Mutating a minibinder against Paenibacillus RimI

The target, the ribosomal protein S18 acetylase RimI: MLRLRKPKRDDPLIYKLIVKELIPQSHLQWDQQQILDDLPDRLGEGVTYVETTRGRFMGFIHVFKHQENLVIDMLAVDSRYQGTGIGSKLLEKAEHYGLLKKCRQSVLLSDYGNEQAKRFYLRHGYHIARFLPSVICYEMTKKL

The starting binder, 64 residues long: RIFFFSAKHYDPFMDFERKLDNLYEKFIEKGKDKLSPKEFEEKKKEIIRMMQKMIQKFIKAQRY

The binder consists of an N-terminal loop and two helices. The loop lies against target W30, R42, M74 and L109. The first helix crosses target strands bearing F64, H66 and R130, and the second meets target L28 and the loop from P133 to V135. All structures and mutation effects here are inferred by computation, not measured. Each round mutates the best design so far, called the incumbent.

1. In the binder's loop, R1 makes a backbone hydrogen bond with target L75, and F3 rests on target L109. Is the variant with R1S and F3L expected to keep, gain or lose binding? It is expected to gain binding, and becomes the incumbent. S1 keeps the backbone bond, L3 meets target W30, R42 and M74, and binder I2 shifts from target M74 to L109. Smaller side chains may let the loop settle better, though neither mutation can be credited alone.

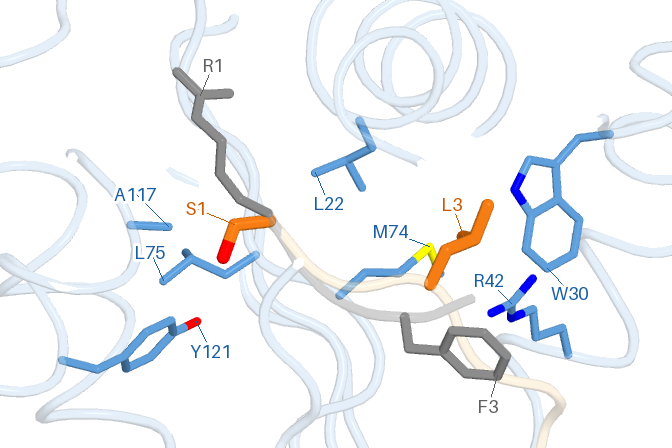
R1S and F3L, with old side chains gray, new ones orange and target residues, including W30, R42, M74 and L75, blue. Only one of the repeated predictions is pictured each time, with dashes for its possible hydrogen bonds; the description keeps to bonds found in a majority of the models.

2. Binder M51, in the second helix, touches target S134. Does M51L lose affinity? No, predicted affinity is preserved, and the incumbent stays. Leucine touches the same serine, suggesting that either hydrophobic side chain can cover this spot.

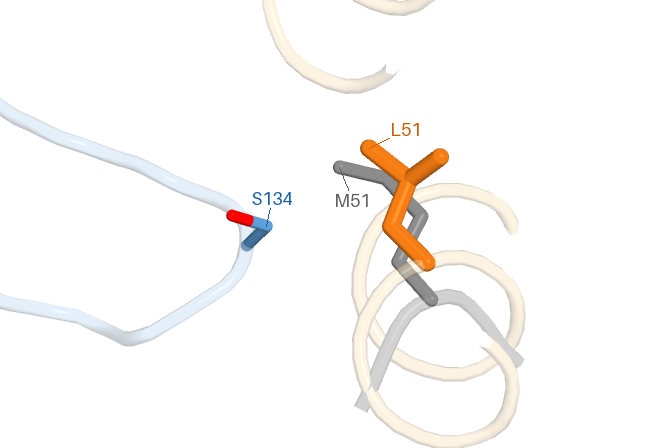
M51L beside target S134.

3. Binder F5, in the loop, only grazes target R42, F64 and D73. Is F5W worse at binding than the incumbent? No, it is predicted to be equivalent, and is not kept. Tryptophan reaches target V71, V107, L108 and L109, and its backbone bonds to R42. Binder L3 leaves target M74, so the added packing may be offset by rearrangement nearby.

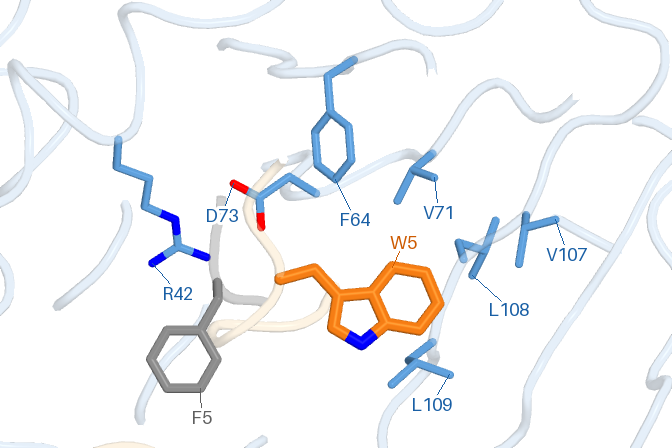
F5W among target R42, V71, V107, L108 and L109.

4. Binder R63, at the end of the second helix, lies against target Q34 and forms a salt bridge with D38. Is R63Q a good or a bad idea for binding? A bad one: predicted binding drops, so R63 stays. Glutamine still touches Q34 but has no charge to pair with D38. That may explain the loss, although the binder's N-terminal loop also shifts.

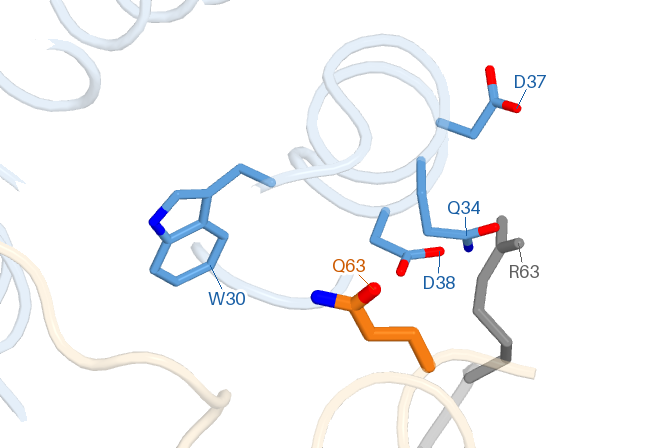
R63Q near target Q34 and D38.

5. In the binder's first helix, F13 rests on target V135 and L20 on target S134. Are F13E and L20T worth making together? Probably not: binding is predicted to fall sharply, and both are dropped. The variant cannot be placed reliably on the target. Putting charged or polar groups in place of hydrophobic ones may spoil packing against this target loop, but the two effects cannot be separated.

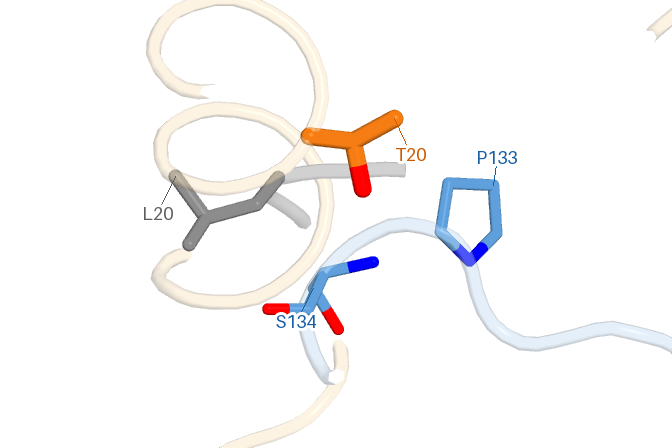
L20T beside target P133 and S134.

6. Binder Q56, in the second helix, touches target L28 and Q29 and hydrogen-bonds to the Q29 backbone. Does Q56M outperform the incumbent at binding? No, they are predicted to perform alike, so Q56 remains. Methionine lies against target L28 and W30, perhaps trading a hydrogen bond for comparable hydrophobic contact. The salt bridge from binder D21 to target R130 disappears at no evident net cost.

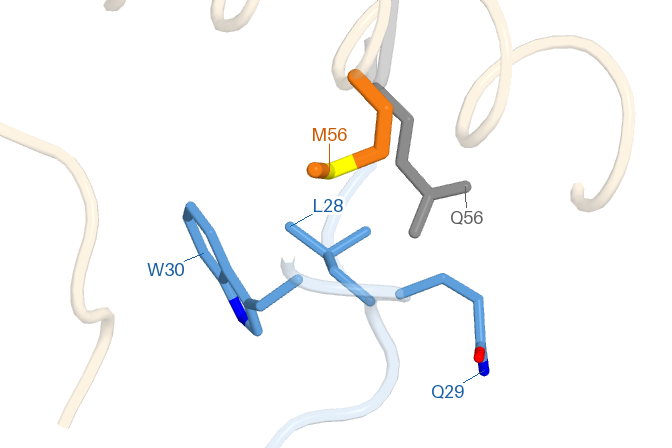
Q56M with target L28, Q29 and W30.

7. At the binder's two ends, S1 bonds to the backbone of target L75, and Y64 rests on target D38, D41 and R42. Should S1R with Y64W keep, gain or lose binding? The pair is predicted to lose binding, and is set aside. R1 retains the backbone bond, while W64 spreads over target W30, I35, D38, L39 and R42, and binder R63 leaves target Q34. Either larger residue could be displacing its neighbours from better positions.

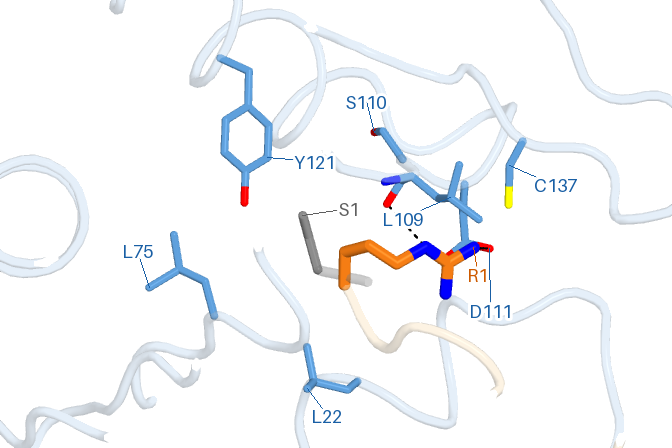
S1R near target L22, L75, L109 and D111.

8. In the binder's first helix, M14 skims target R130, L132 and E139, while L20 touches target S134. Does the variant with M14I and L20F lose affinity? Yes, the predicted loss is large, and the incumbent stands. No dependable bound arrangement emerges. Branched isoleucine may suit the helix less well, or phenylalanine may crowd the target loop.

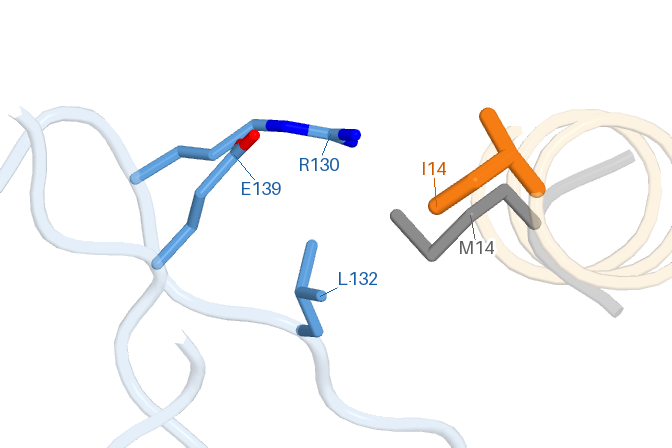
M14I near target R130, L132 and E139.

9. Binder D21, in the first helix, pairs with target R130, touches L132 and P133, and hydrogen-bonds to S134. Binder Q56 meets target L28 and Q29. Is D21W with Q56A worse at binding than the incumbent? Yes, it is predicted to be far worse, and is discarded. Its position on the target is uncertain. Both mutations remove hydrogen-bonding groups, and tryptophan adds considerable bulk, so either could be responsible.

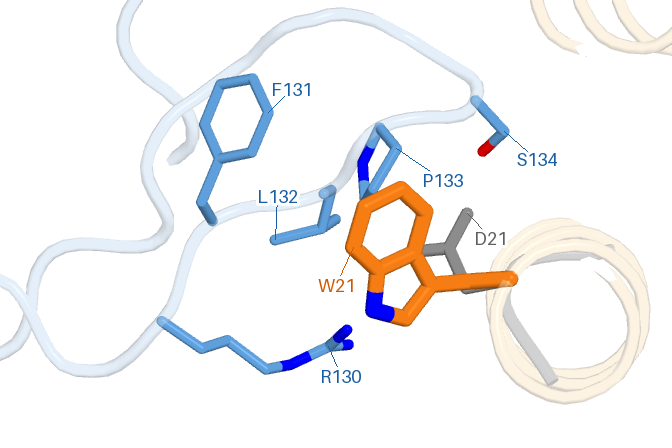
D21W laid onto the earlier design's pose, with target R130, L132, P133 and S134.

10. Binder A7, in the first helix, touches target F64, and binder M51 touches target S134. Is A7K with M51L a good or a bad idea? A good one: predicted affinity rises, and both mutations enter the incumbent. K7 lies along target E45 and F64 and bonds to the K65 backbone, while L51 covers target P133 and S134. Since M51L alone was neutral, lysine probably drives the gain, its long chain providing packing and its positive charge suiting E45.

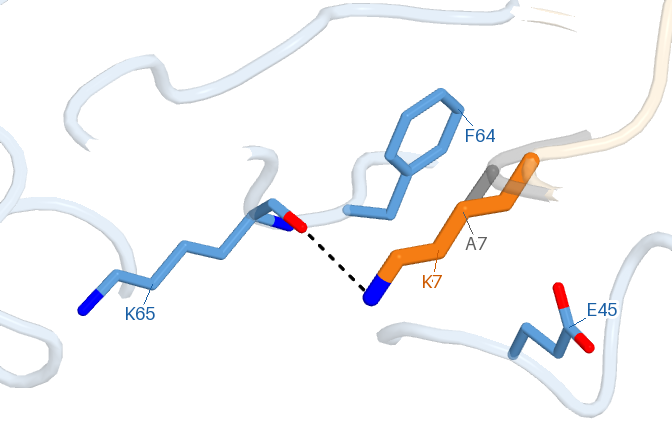
A7K with target E45, F64 and K65.

11. Binder Q52, in the second helix, bonds to the backbone of target H27 and touches I136. Is Q52V worth making? Probably, yes: a gain in binding is predicted, and it is carried forward. Valine gives up the hydrogen bond and sits against target S134 and I136, while binder L3 regains target W30. A compact hydrophobic group seems to suit the surface by I136 better than a flexible amide.

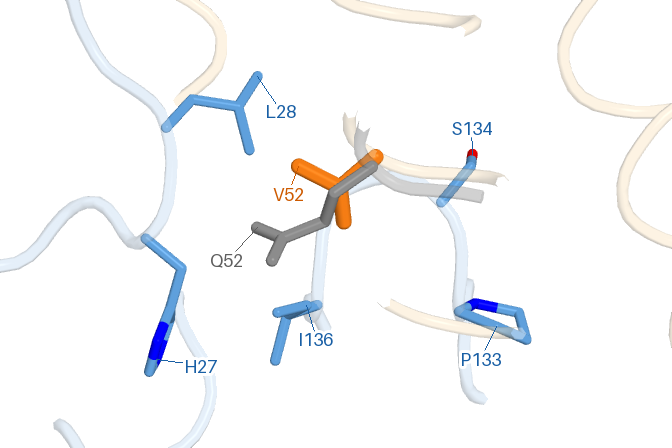
Q52V near target H27, S134 and I136.

12. Binder R18, in the first helix, sits close to another positive charge, target R130. Does R18F outperform the incumbent at binding? No, it is predicted to underperform badly, and R18 stays. There is no trustworthy placement to inspect. Removing a repulsion would ordinarily help, so the contacts do not explain this result.

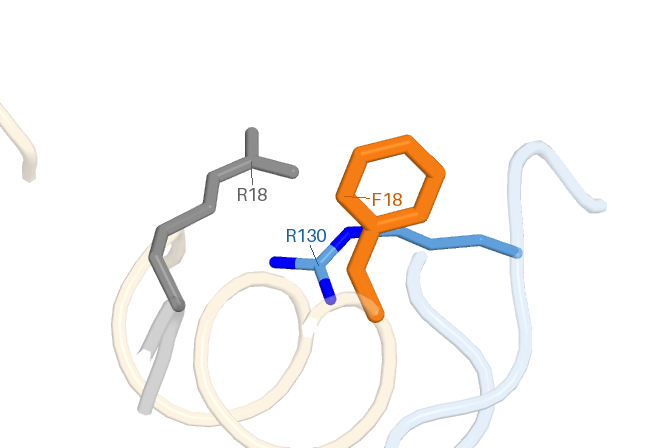
R18F laid onto the earlier design's pose, beside target R130.

13. Binder R49, in the second helix, makes no lasting contact with the target. Is R49K expected to keep, gain or lose binding? It is expected to gain binding, and becomes the incumbent. Lysine makes no lasting contact either. Elsewhere, binder L51 picks up target P133, and binder D21 loses its salt bridge to target R130. A small adjustment of the helices is possible, but the cause is unclear.

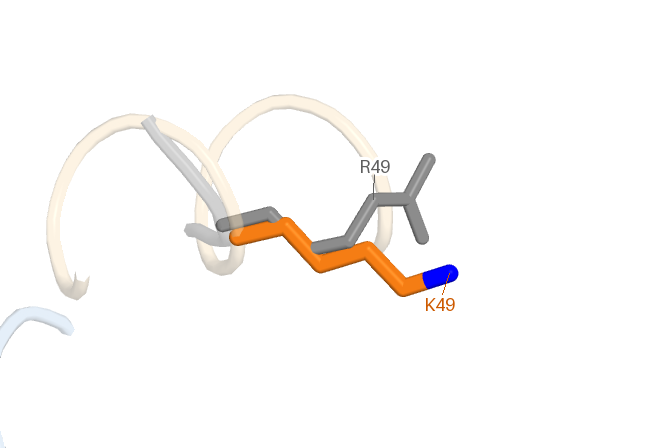
R49K, with no target residue close enough to be drawn.

14. Binder I2, in the loop, nestles against target L22, I23 and W30. Does I2A lose affinity? Yes, much of the predicted affinity is lost, so I2 is retained. Alanine leaves all three residues and touches target L109 instead. Its lone methyl group is probably too small to fill the hydrophobic patch that holds this end of the binder.

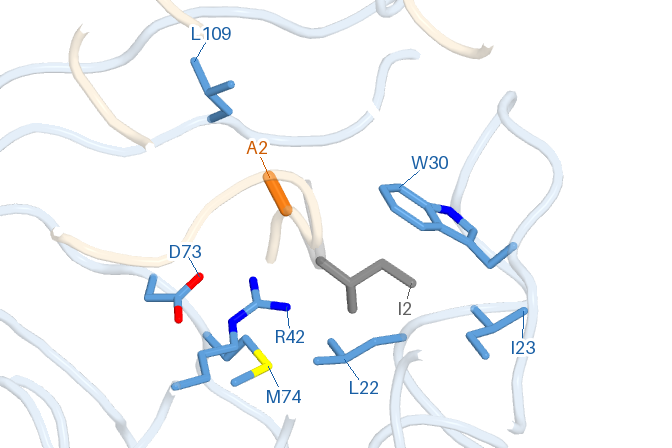
I2A among target L22, I23, W30 and L109.

15. In the binder's loop, F4 brushes target R42, D73 and L109, and F5 brushes only R42. Is F4Y with F5M worse at binding than the incumbent? Yes, it is predicted to be much worse, and neither mutation is kept. The modelled complex is too uncertain to read. Tryptophan was tolerated at position 5, so losing an aromatic ring there might matter, but so might adding a hydroxyl at position 4.

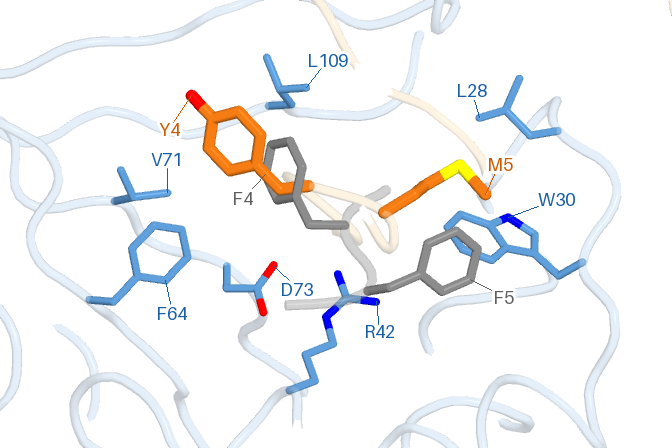
F4Y and F5M near target W30, R42, D73 and L109.

16. Binder Q56 now rests on target L28 alone. Is Q56N a good or a bad idea for binding? A bad one: predicted binding drops steeply, and the incumbent holds. Asparagine bonds to the backbone of target Q29 but no longer covers L28, and binder I2, L51 and V52 also lose packing. Because methionine was tolerated here earlier, reach probably matters more than the amide group.

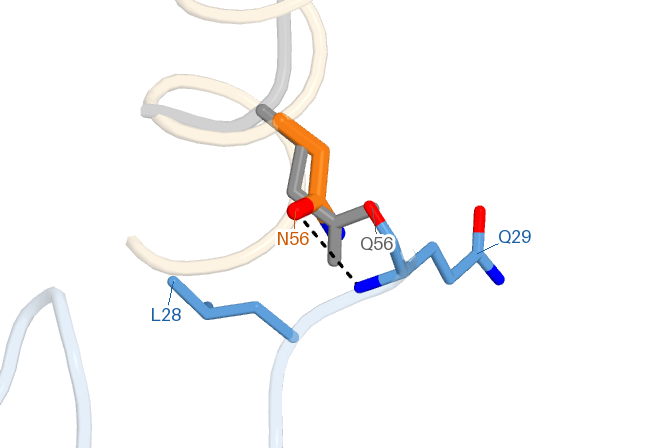
Q56N beside target L28 and Q29.

17. Binder R18 lies near target R130, and binder L51 covers target P133 and S134. Are R18T and L51Y worth making together? Probably not: binding is predicted to fall a long way, and the pair is rejected. The variant has no well-defined position on the target. Tyrosine may be too bulky where methionine and leucine both fit, though round 12 suggests that losing R18 could be enough.

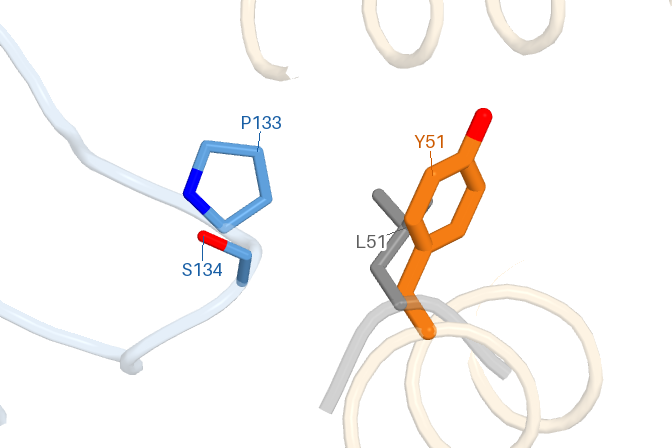
L51Y laid onto the earlier design's pose, with target P133 and S134.

18. Binder L3, in the loop, sits among target W30, L109 and V135. Does L3M outperform the incumbent at binding? No, it is predicted to fall far short, and L3 remains. Its new contacts cannot be assigned with confidence. Methionine is also hydrophobic, so this position may depend on the branched shape of leucine, which a longer, more flexible chain does not reproduce.

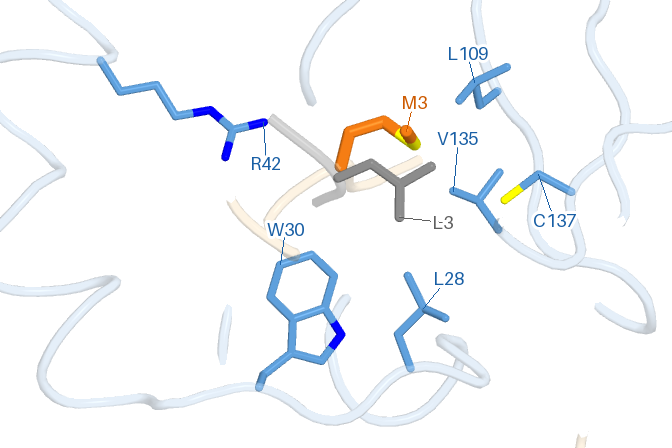
L3M among target W30, L109 and V135.

19. Binder R63 now touches target Q34, without its earlier salt bridge. Should R63G keep, gain or lose binding? It is predicted to lose a great deal, and is not adopted. Glycine scarcely reaches Q34, while binder L51 slips off target P133 and binder I55 off target S134. Removing the side chain and loosening the helix end may both contribute.

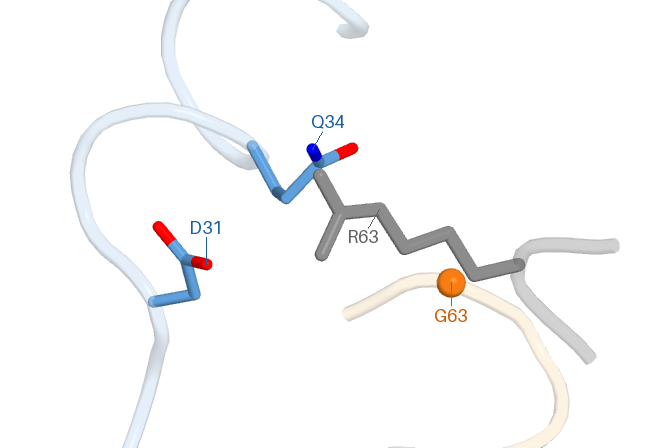
R63G near target D31 and Q34.

The best design overall is the incumbent from round 13, which carries R1S, F3L, A7K, R49K, M51L and Q52V. It is predicted to bind far better than the starting design, and its interface is modelled with confidence.

Its sequence: SILFFSKKHYDPFMDFERKLDNLYEKFIEKGKDKLSPKEFEEKKKEIIKMLVKMIQKFIKAQRY

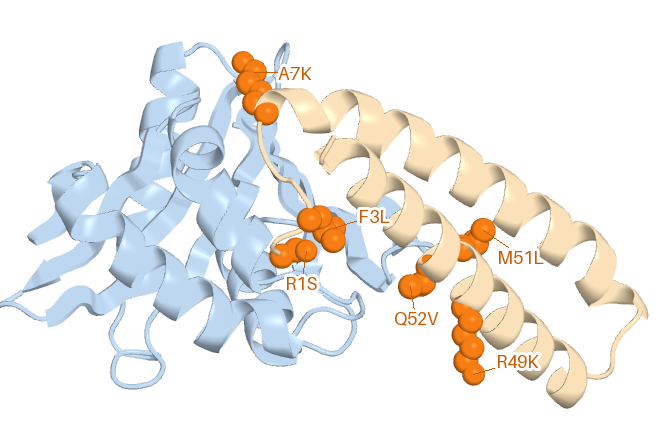
The whole final complex, with the target pale blue, the binder pale orange and the side chains that differ from the start as orange spheres.

The predictions favor a binder whose N-terminal loop fits the hydrophobic surface formed by target L22, I23, W30, L109 and V135. That means branched aliphatic side chains, isoleucine at binder position 2 and leucine at 3. Serine at 1 and aromatic residues at 4 and 5 accompany the best results, though most of that evidence comes from paired mutations.

Along the first helix, they favor a long, positive side chain at binder position 7, beside target E45 and F64. Binder Y10 and D11 meet target H66, and binder E17 pairs with target R130, but these positions are untested. The target stretch from P133 to I136 is covered by binder F13, L20, Y24, I48, L51, V52 and I55, a largely hydrophobic set in which valine is preferred to glutamine at 52. Binder position 56 appears to need the length of glutamine or methionine to reach target L28. Arginine is favored at 63, as are arginine at 18 and lysine at 49, the last two for reasons the contacts do not reveal.

The predictions argue against shortening the side chains at binder positions 2, 56 and 63, or putting methionine at 3. Less certainly, they discourage polar or much bulkier replacements for the hydrophobic residues facing target P133 to V135. Extra contacts alone are a poor guide, since tryptophan at binder position 5 touches more of the target with no predicted gain in binding.